# Shaping a minibinder against a plant cysteine dioxygenase

The starting design is a 63-residue helical minibinder that lays its second and third helices across the strands of a flowering-plant cysteine dioxygenase. The contact is mostly hydrophobic, and the loop linking these helices also reaches the target. All structures and changes in binding described here come from computation, not from measurement.

Target: MLQLSTGSSQAGKYPRQLLRVPSKQAQIARNWNSSTRPSNGRRGRNGANQFTVPIKYLHIHECESFSMGIFCMPPSSVIPLHNHPGMTVLSKLLYGRLHAESYDWINVPDHPSDQLQARPAKLVRDCEMTAPETTILYPNRGGNIHTFRAITPCALFDVLSPPYSAEDRRHCSYFRKSLVNQQPSTWSPRNLSSQVVWLEELEDHQPPEGFVVARGLYKGSVIRR

Starting design: MPSFRKRLLKALRKKLKKSKNIIDLLKVFLEFLSFYTPKFDDFDIDDIIEFIEEVRELIDEFR

This is the structural model for those sequences.
Amino acid sequence: MLQLSTGSSQAGKYPRQLLRVPSKQAQIARNWNSSTRPSNGRRGRNGANQFTVPIKYLHIHECESFSMGIFCMPPSSVIPLHNHPGMTVLSKLLYGRLHAESYDWINVPDHPSDQLQARPAKLVRDCEMTAPETTILYPNRGGNIHTFRAITPCALFDVLSPPYSAEDRRHCSYFRKSLVNQQPSTWSPRNLSSQVVWLEELEDHQPPEGFVVARGLYKGSVIRR
Amino acid sequence: MPSFRKRLLKALRKKLKKSKNIIDLLKVFLEFLSFYTPKFDDFDIDDIIEFIEEVRELIDEFR
Repeated sequence: MLQLSTGSSQAGKYPRQLLRVPSKQAQIARNWNSSTRPSNGRRGRNGANQFTVPIKYLHIHECESFSMGIFCMPPSSVIPLHNHPGMTVLSKLLYGRLHAESYDWINVPDHPSDQLQARPAKLVRDCEMTAPETTILYPNRGGNIHTFRAITPCALFDVLSPPYSAEDRRHCSYFRKSLVNQQPSTWSPRNLSSQVVWLEELEDHQPPEGFVVARGLYKGSVIRR
Repeated sequence: MPSFRKRLLKALRKKLKKSKNIIDLLKVFLEFLSFYTPKFDDFDIDDIIEFIEEVRELIDEFR
């Protein structure tokens, strides 16, 4: 049990080193590794950091007007494509870097939509976000349908207004790119300002298989000043 | 840091009085969170959450 005994970490020095983001990110990653049933039974010689660690969601607050939470994303983790119907979402990347890919619904000429579950959407963002960047999406613009992939450990603070609500028919639906999405054709040439994809809604508002979010328990209502 | 935090909250309260709807309040909140987070050498998510809750309580005073 080799330690990082407190004696080796000298108190006065720790605040400076721990105040740098990397030490907190390492602490967060360690917590994530312990929150899943880690397959430690495997022979992972370097398996301490090899098994997929789930994204953790820290719920902070919810009222009728908005909800707040933080996604803590291990590197390479993915929040799959999902929407925010009738909602405005303000997001702030608290630390780290992630890749954002986002879309907004569009109308295209003469598509027989009632025979296909796929809907056309235009690309809005396909870029890296680096803390402390802030973004806003709206019901019809700003990339209401998005997916994120963490490049480093990162934390994304979201404020959703209004919250998701099954009672008010604001469900979080998940999507995948349709198999009919083809290589560039005469209809949809690949120009940089109007990249179009066809998004198919997954059944019963279920995420893709394998997507798991661990819920963190935070009781913000009791924080004293 | 306590004096910085108090000055930040005081400035936030002044801007919140000018906000006209919940989205504007939330935009002001995120702006001030940006000032809070870059000013610390030690990033602690629990400290960030505590500040978020203080601001939320302040926002509730204006609704």

Each trial makes a swap in the parent sequence, the best binder design so far, and is judged against it.

## The helices on the target's strands

Trial 1. Arg56, in the binder's third helix, hydrogen-bonds to target His61 and rests against both it and Phe66. What happens when Arg56Gly removes the side chain?

Prediction: The modelled interaction gets stronger, and Gly56 joins the parent sequence. Its backbone hydrogen-bonds to target His61, and the binder shifts, bringing Ile52 onto target Met68 and Asp60 onto target Cys63. Losing bulk may let the helix settle more snugly.

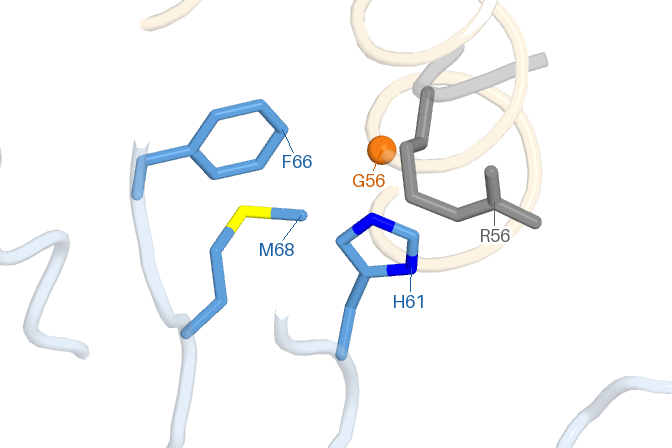
Arg56Gly near target His61, Phe66 and Met68, with the old side chain gray, the new one orange and target residues blue. Throughout, dashed lines are the polar contacts of just the one model drawn; the text goes by what most predictions agree on, which may be fewer bonds.

Trial 2. Binder Gly56 meets target His61 through its backbone alone. What would Gly56His do?

Prediction: It is expected to hurt badly, and no reliable bound arrangement emerges. With glycine outdoing both arginine and histidine, space here is probably tight.

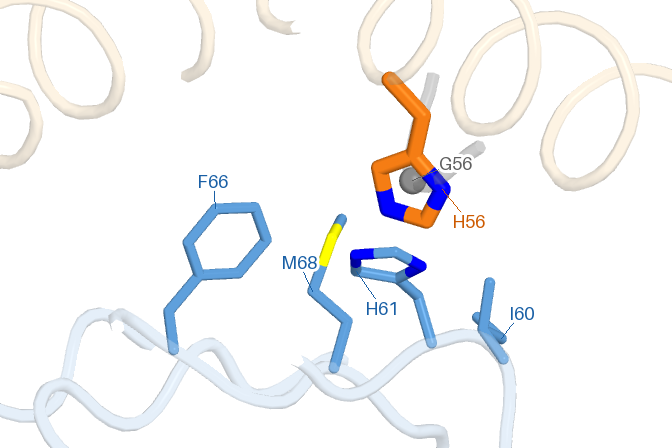
Gly56His beside target Ile60, His61, Phe66 and Met68.

Trial 3. In the second helix, binder Leu30 lies against target Leu90 and Phe157. How does Leu30Met compare?

Prediction: The variant is predicted to bind better and becomes the parent sequence. Methionine keeps those partners and adds target Ser91 and Lys92, plausibly because its flexible, unbranched chain reaches farther along the strand. Elsewhere, binder Ile22 meets target Ser65, Phe43 meets target Lys24, and the Ile45 backbone hydrogen-bonds to target Gln27.

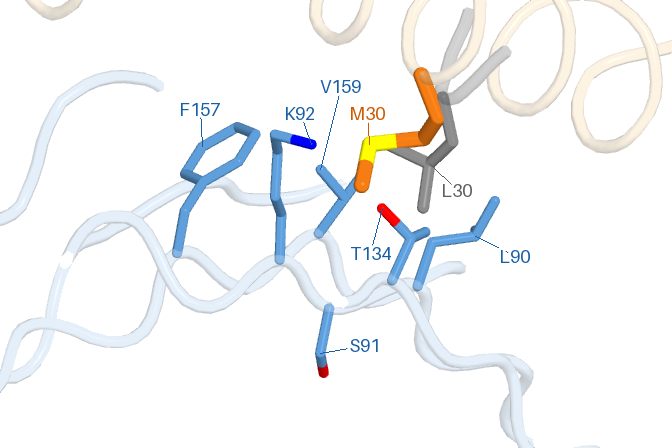
Leu30Met among target Leu90, Ser91, Lys92 and Phe157.

Trial 4. Binder Ile49, in the third helix, touches target Ile70 and Tyr218. Does the extra carbon that Ile49Val removes matter?

Prediction: Valine scores below the parent sequence, so isoleucine stays. The binder moves, Val49 touches target Ile60 instead, and contacts with target Lys24 and Gln27 disappear. Valine may be too short to span isoleucine's partners.

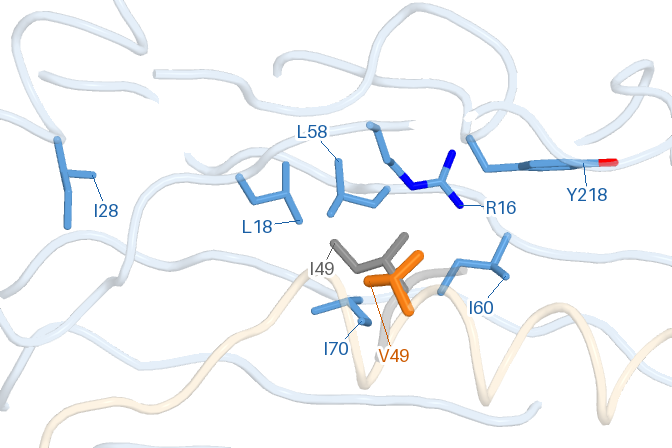
Ile49Val with target Ile60, Ile70 and Tyr218.

Trial 5. Binder Leu26, in the second helix, nestles among target Phe66, Leu90 and Val159. What follows from Leu26Ile, which only moves a branch?

Prediction: This is expected to be a much weaker binder, and Leu26 is kept. Isoleucine still reaches target Leu90 and Val159 but loses Phe66 as the binder shifts. The site seems to read shape as well as hydrophobicity.

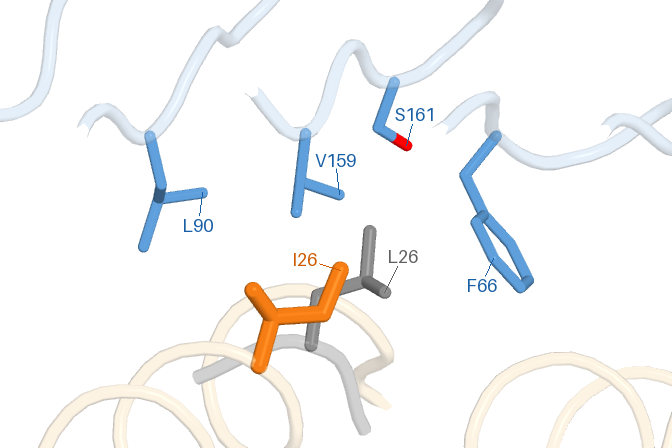
Leu26Ile among target Phe66, Leu90 and Val159.

Trial 6. Ile48, in the binder's third helix, only grazes target Leu94. What does the larger ring of Ile48Tyr bring?

Prediction: The modelled interaction gets weaker, and the swap is dropped. Tyrosine does lean on target Leu94, but the binder repositions and its Ser34 loses a hydrogen bond to target Lys92. Making room for the ring may cost more than the contact returns.

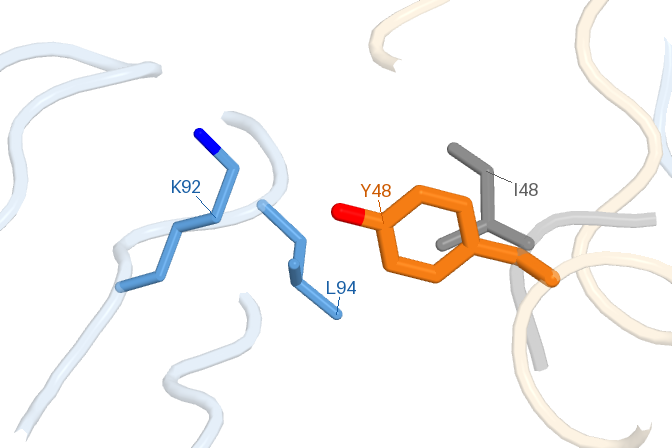
Ile48Tyr near target Lys92 and Leu94.

Trial 7. Late in the third helix, binder Ile59 rests on target Phe66. Is Ile59Ala a gain or a loss?

Prediction: It is expected to hurt, leaving the parent sequence unchanged. Alanine still touches target Phe66 and forms a backbone hydrogen bond to target Ser65, but the shifted binder leaves target Lys24 and Gln27. A methyl group probably covers the aromatic ring less well.

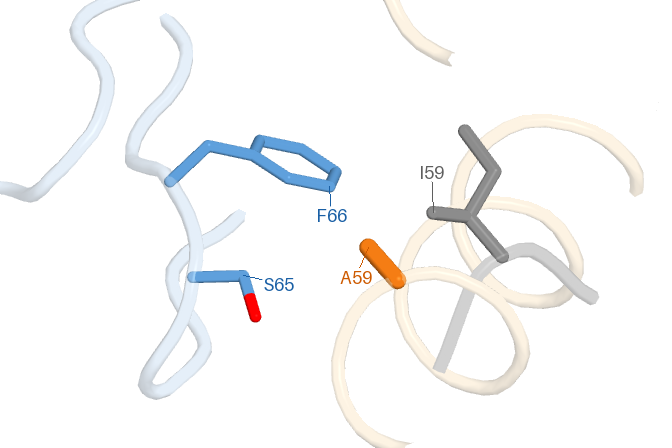
Ile59Ala by target Ser65 and Phe66, with the old binder laid onto the new pose.

Trial 8. Binder Met30 stretches over target Leu90, Ser91, Lys92 and Phe157. How does Met30His fare there?

Prediction: It scores far below the parent sequence and yields no trustworthy pose, so methionine remains. A rigid, polar ring likely suits this greasy patch less than either leucine or methionine.

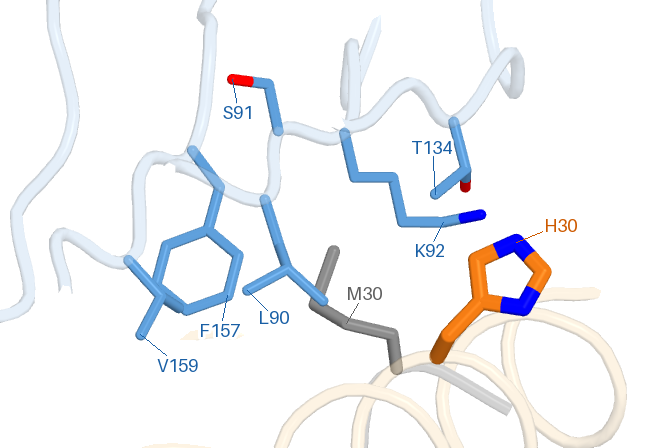
Met30His near target Leu90, Ser91, Lys92 and Phe157, with the variant laid onto the earlier design's pose.

Trial 9. Binder Leu26 still sits among target Phe66, Leu90 and Val159. What about an aromatic side chain, Leu26Tyr?

Prediction: The variant is predicted to bind far worse and cannot be placed with confidence, so it is discarded. Tyrosine is probably too large for a site where even isoleucine fits poorly.

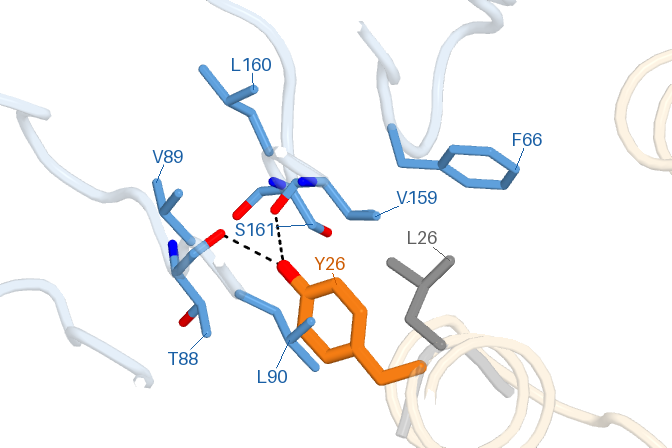
Leu26Tyr with target Phe66, Leu90 and Val159.

Trial 10. Binder Ile52, in the third helix, contacts target Ile60, Met68 and Phe157. What does the isomer swap Ile52Leu change?

Prediction: The two score about the same, and the parent sequence stands. Leucine keeps target Ile60 and Phe157 but lets go of Met68, while binder Ser34 gains a hydrogen bond to target Thr134. Contacts with target Lys24 and Gln27 lapse here too, so their loss alone may not explain the earlier declines.

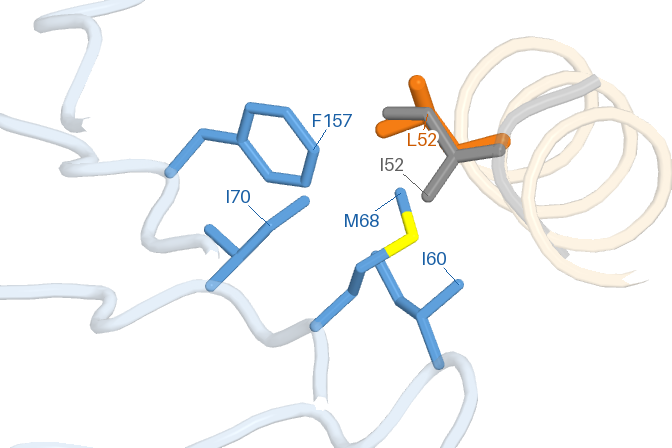
Ile52Leu among target Ile60, Met68 and Phe157.

Trial 11. Binder Ile49 bridges target Ile70 and Tyr218. Where does the extra bulk of Ile49Trp lead?

Prediction: A weaker binder is expected, and the swap is set aside. Tryptophan touches target Leu58, Ile60 and Tyr218 but misses Ile70. Valine misses it too, suggesting that isoleucine's size suits this spot.

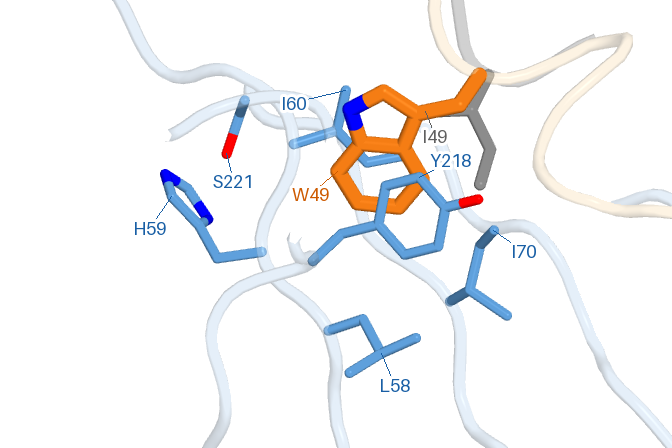
Ile49Trp near target Leu58, Ile60, Ile70 and Tyr218, with the old binder laid onto the new pose.

Trial 12. Toward the end of the second helix, binder Leu33 lies against target Lys92 and Phe157. How would Leu33Tyr sit with these neighbours?

Prediction: It scores far below the parent sequence, with no dependable pose, and is not kept. The bulky ring and its hydroxyl may not fit where leucine does.

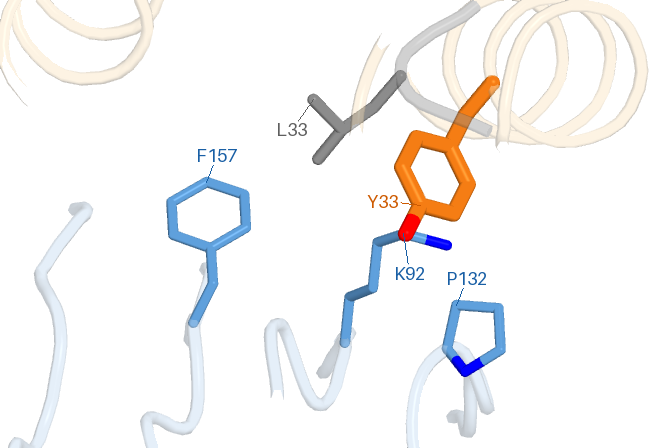
Leu33Tyr by target Lys92 and Phe157, with the variant laid onto the earlier design's pose.

Trial 13. Of binder Leu33's partners, target Lys92 is positively charged and Phe157 is nonpolar. What comes of the negative charge in Leu33Asp?

Prediction: This is expected to hurt greatly, again leaving the placement uncertain, so Leu33 stays. Leucine probably uses the lysine's hydrocarbon stem as a nonpolar surface, whereas aspartate would bury a charge beside the phenylalanine.

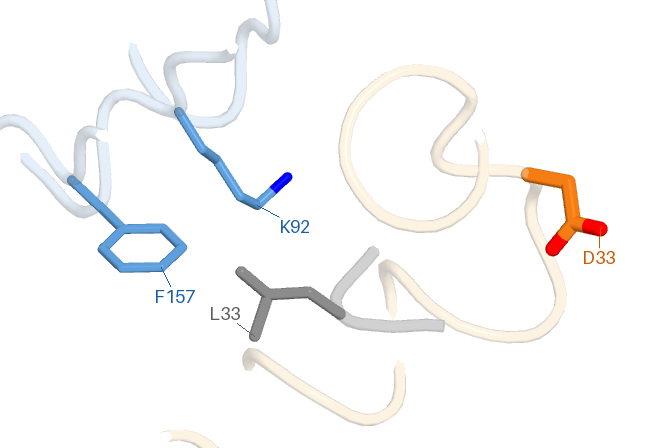
Leu33Asp by target Lys92 and Phe157, with the variant laid onto the earlier design's pose.

Trial 14. Early in the second helix, binder Ile23 covers target Thr88. Given threonine's hydroxyl, what might Ile23Glu do?

Prediction: The modelled interaction gets much weaker, no convincing pose appears, and isoleucine is retained. Glutamate likely gives up nonpolar packing and finds too little to offset its charge.

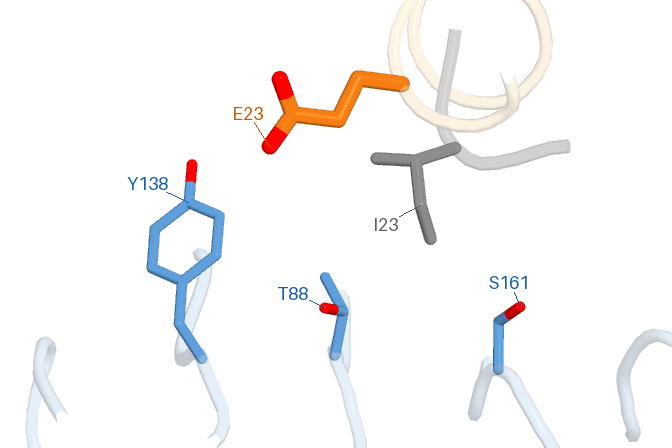
Ile23Glu near target Thr88, Tyr138 and Ser161.

## The connecting loop and the start of the third helix

Trial 15. Phe40, in the binder's loop, touches target Ala131. What is the effect of enlarging its ring with Phe40Trp?

Prediction: The variant is predicted to bind worse, so Phe40 stays. Tryptophan leaves target Ala131 and merely brushes Tyr95, while binder Ile45 loses target Leu94. The larger ring may disturb how the loop sits.

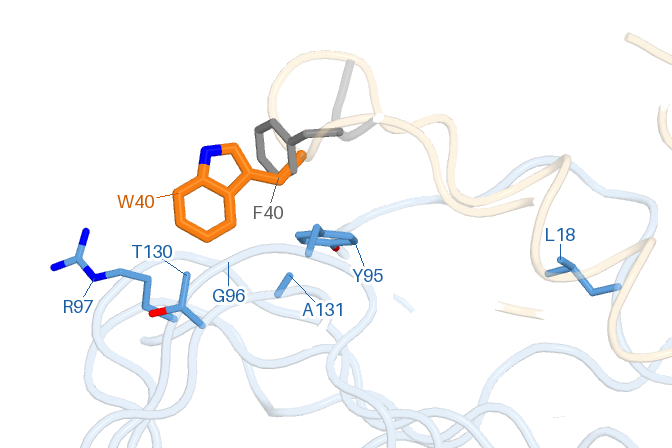
Phe40Trp near target Tyr95 and Ala131.

Trial 16. Binder Thr37, in the same loop, hardly reaches target Lys92. How does Thr37Met play out?

Prediction: It is expected to be a much stronger binder, and Met37 enters the parent sequence. Methionine packs against target Lys92 and Leu94, probably extending the hydrophobic contact over surface that the short, polar threonine leaves uncovered. Binder Asp46 also gains a hydrogen bond to target Tyr218, and binder Asp60 gains one to target His61.

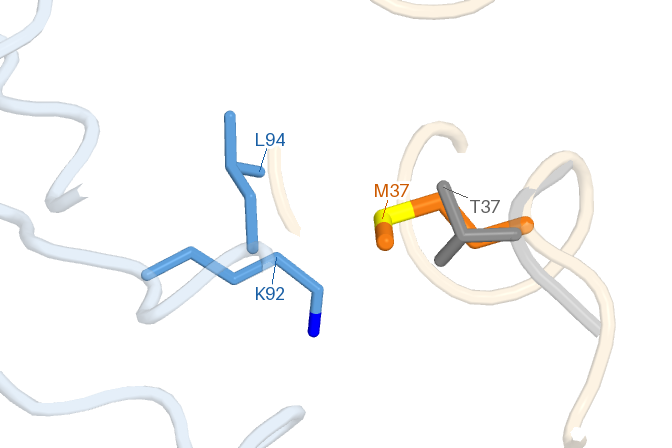
Thr37Met with target Lys92 and Leu94.

Trial 17. Near the start of the third helix, binder Asp46 hydrogen-bonds to target Asn31 and Tyr218. What happens with the smaller, neutral Asp46Ser?

Prediction: The swap is expected to hurt and is not adopted. Serine loses those bonds and only skims target Arg16 and Leu19, as the binder shifts away from target Lys24 and Gln27. The carboxylate probably bridges partners that a short hydroxyl cannot.

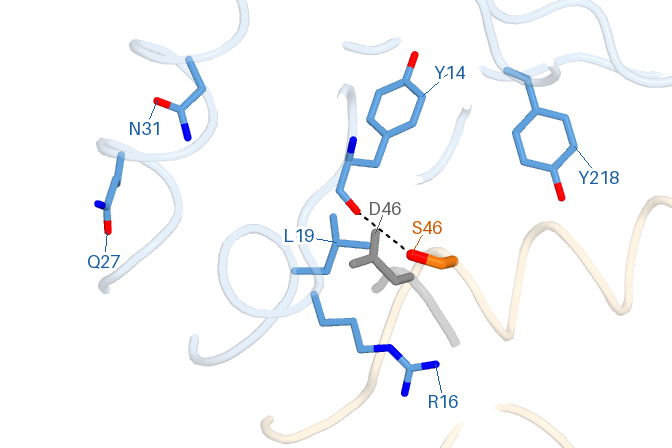
Asp46Ser near target Arg16, Leu19, Asn31 and Tyr218.

## The whole interface

The best design is Leu30Met + Thr37Met + Arg56Gly. It is predicted to bind far better than the starting design, and its interface is modelled with confidence.

Final design: MPSFRKRLLKALRKKLKKSKNIIDLLKVFMEFLSFYMPKFDDFDIDDIIEFIEEVGELIDEFR

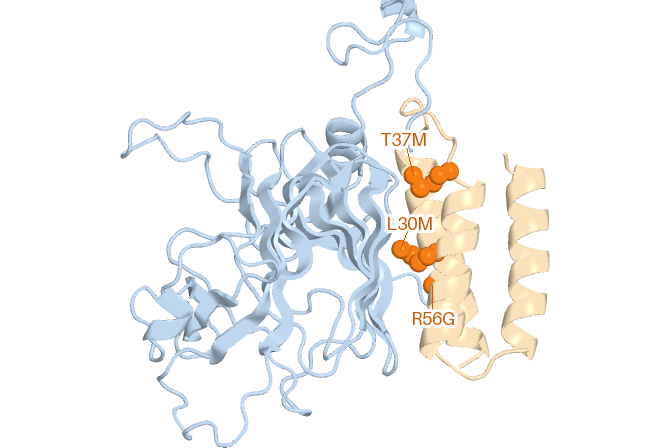
The final complex, with the target pale blue, the binder pale orange and side chains that differ from the start as orange spheres.

The predictions favor a closely fitted hydrophobic face on the binder's second helix: Ile23 on target Thr88, Leu26 among target Phe66, Leu90 and Val159, and Leu33 against target Lys92 and Phe157. Flexible methionines at binder positions 30 and 37 extend that face along the target strand from Leu90 to Leu94.

On the binder's third helix, they favor isoleucine at 48, 49 and 59, either isoleucine or leucine at 52, and glycine at 56, close to target His61. Binder Asp46 supplies a polar anchor to target Asn31 and Tyr218.

They disfavor negative charge at binder positions 23 and 33, histidine at 30 and 56, bigger aromatic side chains at 26, 33, 40, 48 and 49, and trimming at 46, 49 and 59. At position 26, even moving leucine's branch is predicted to be costly.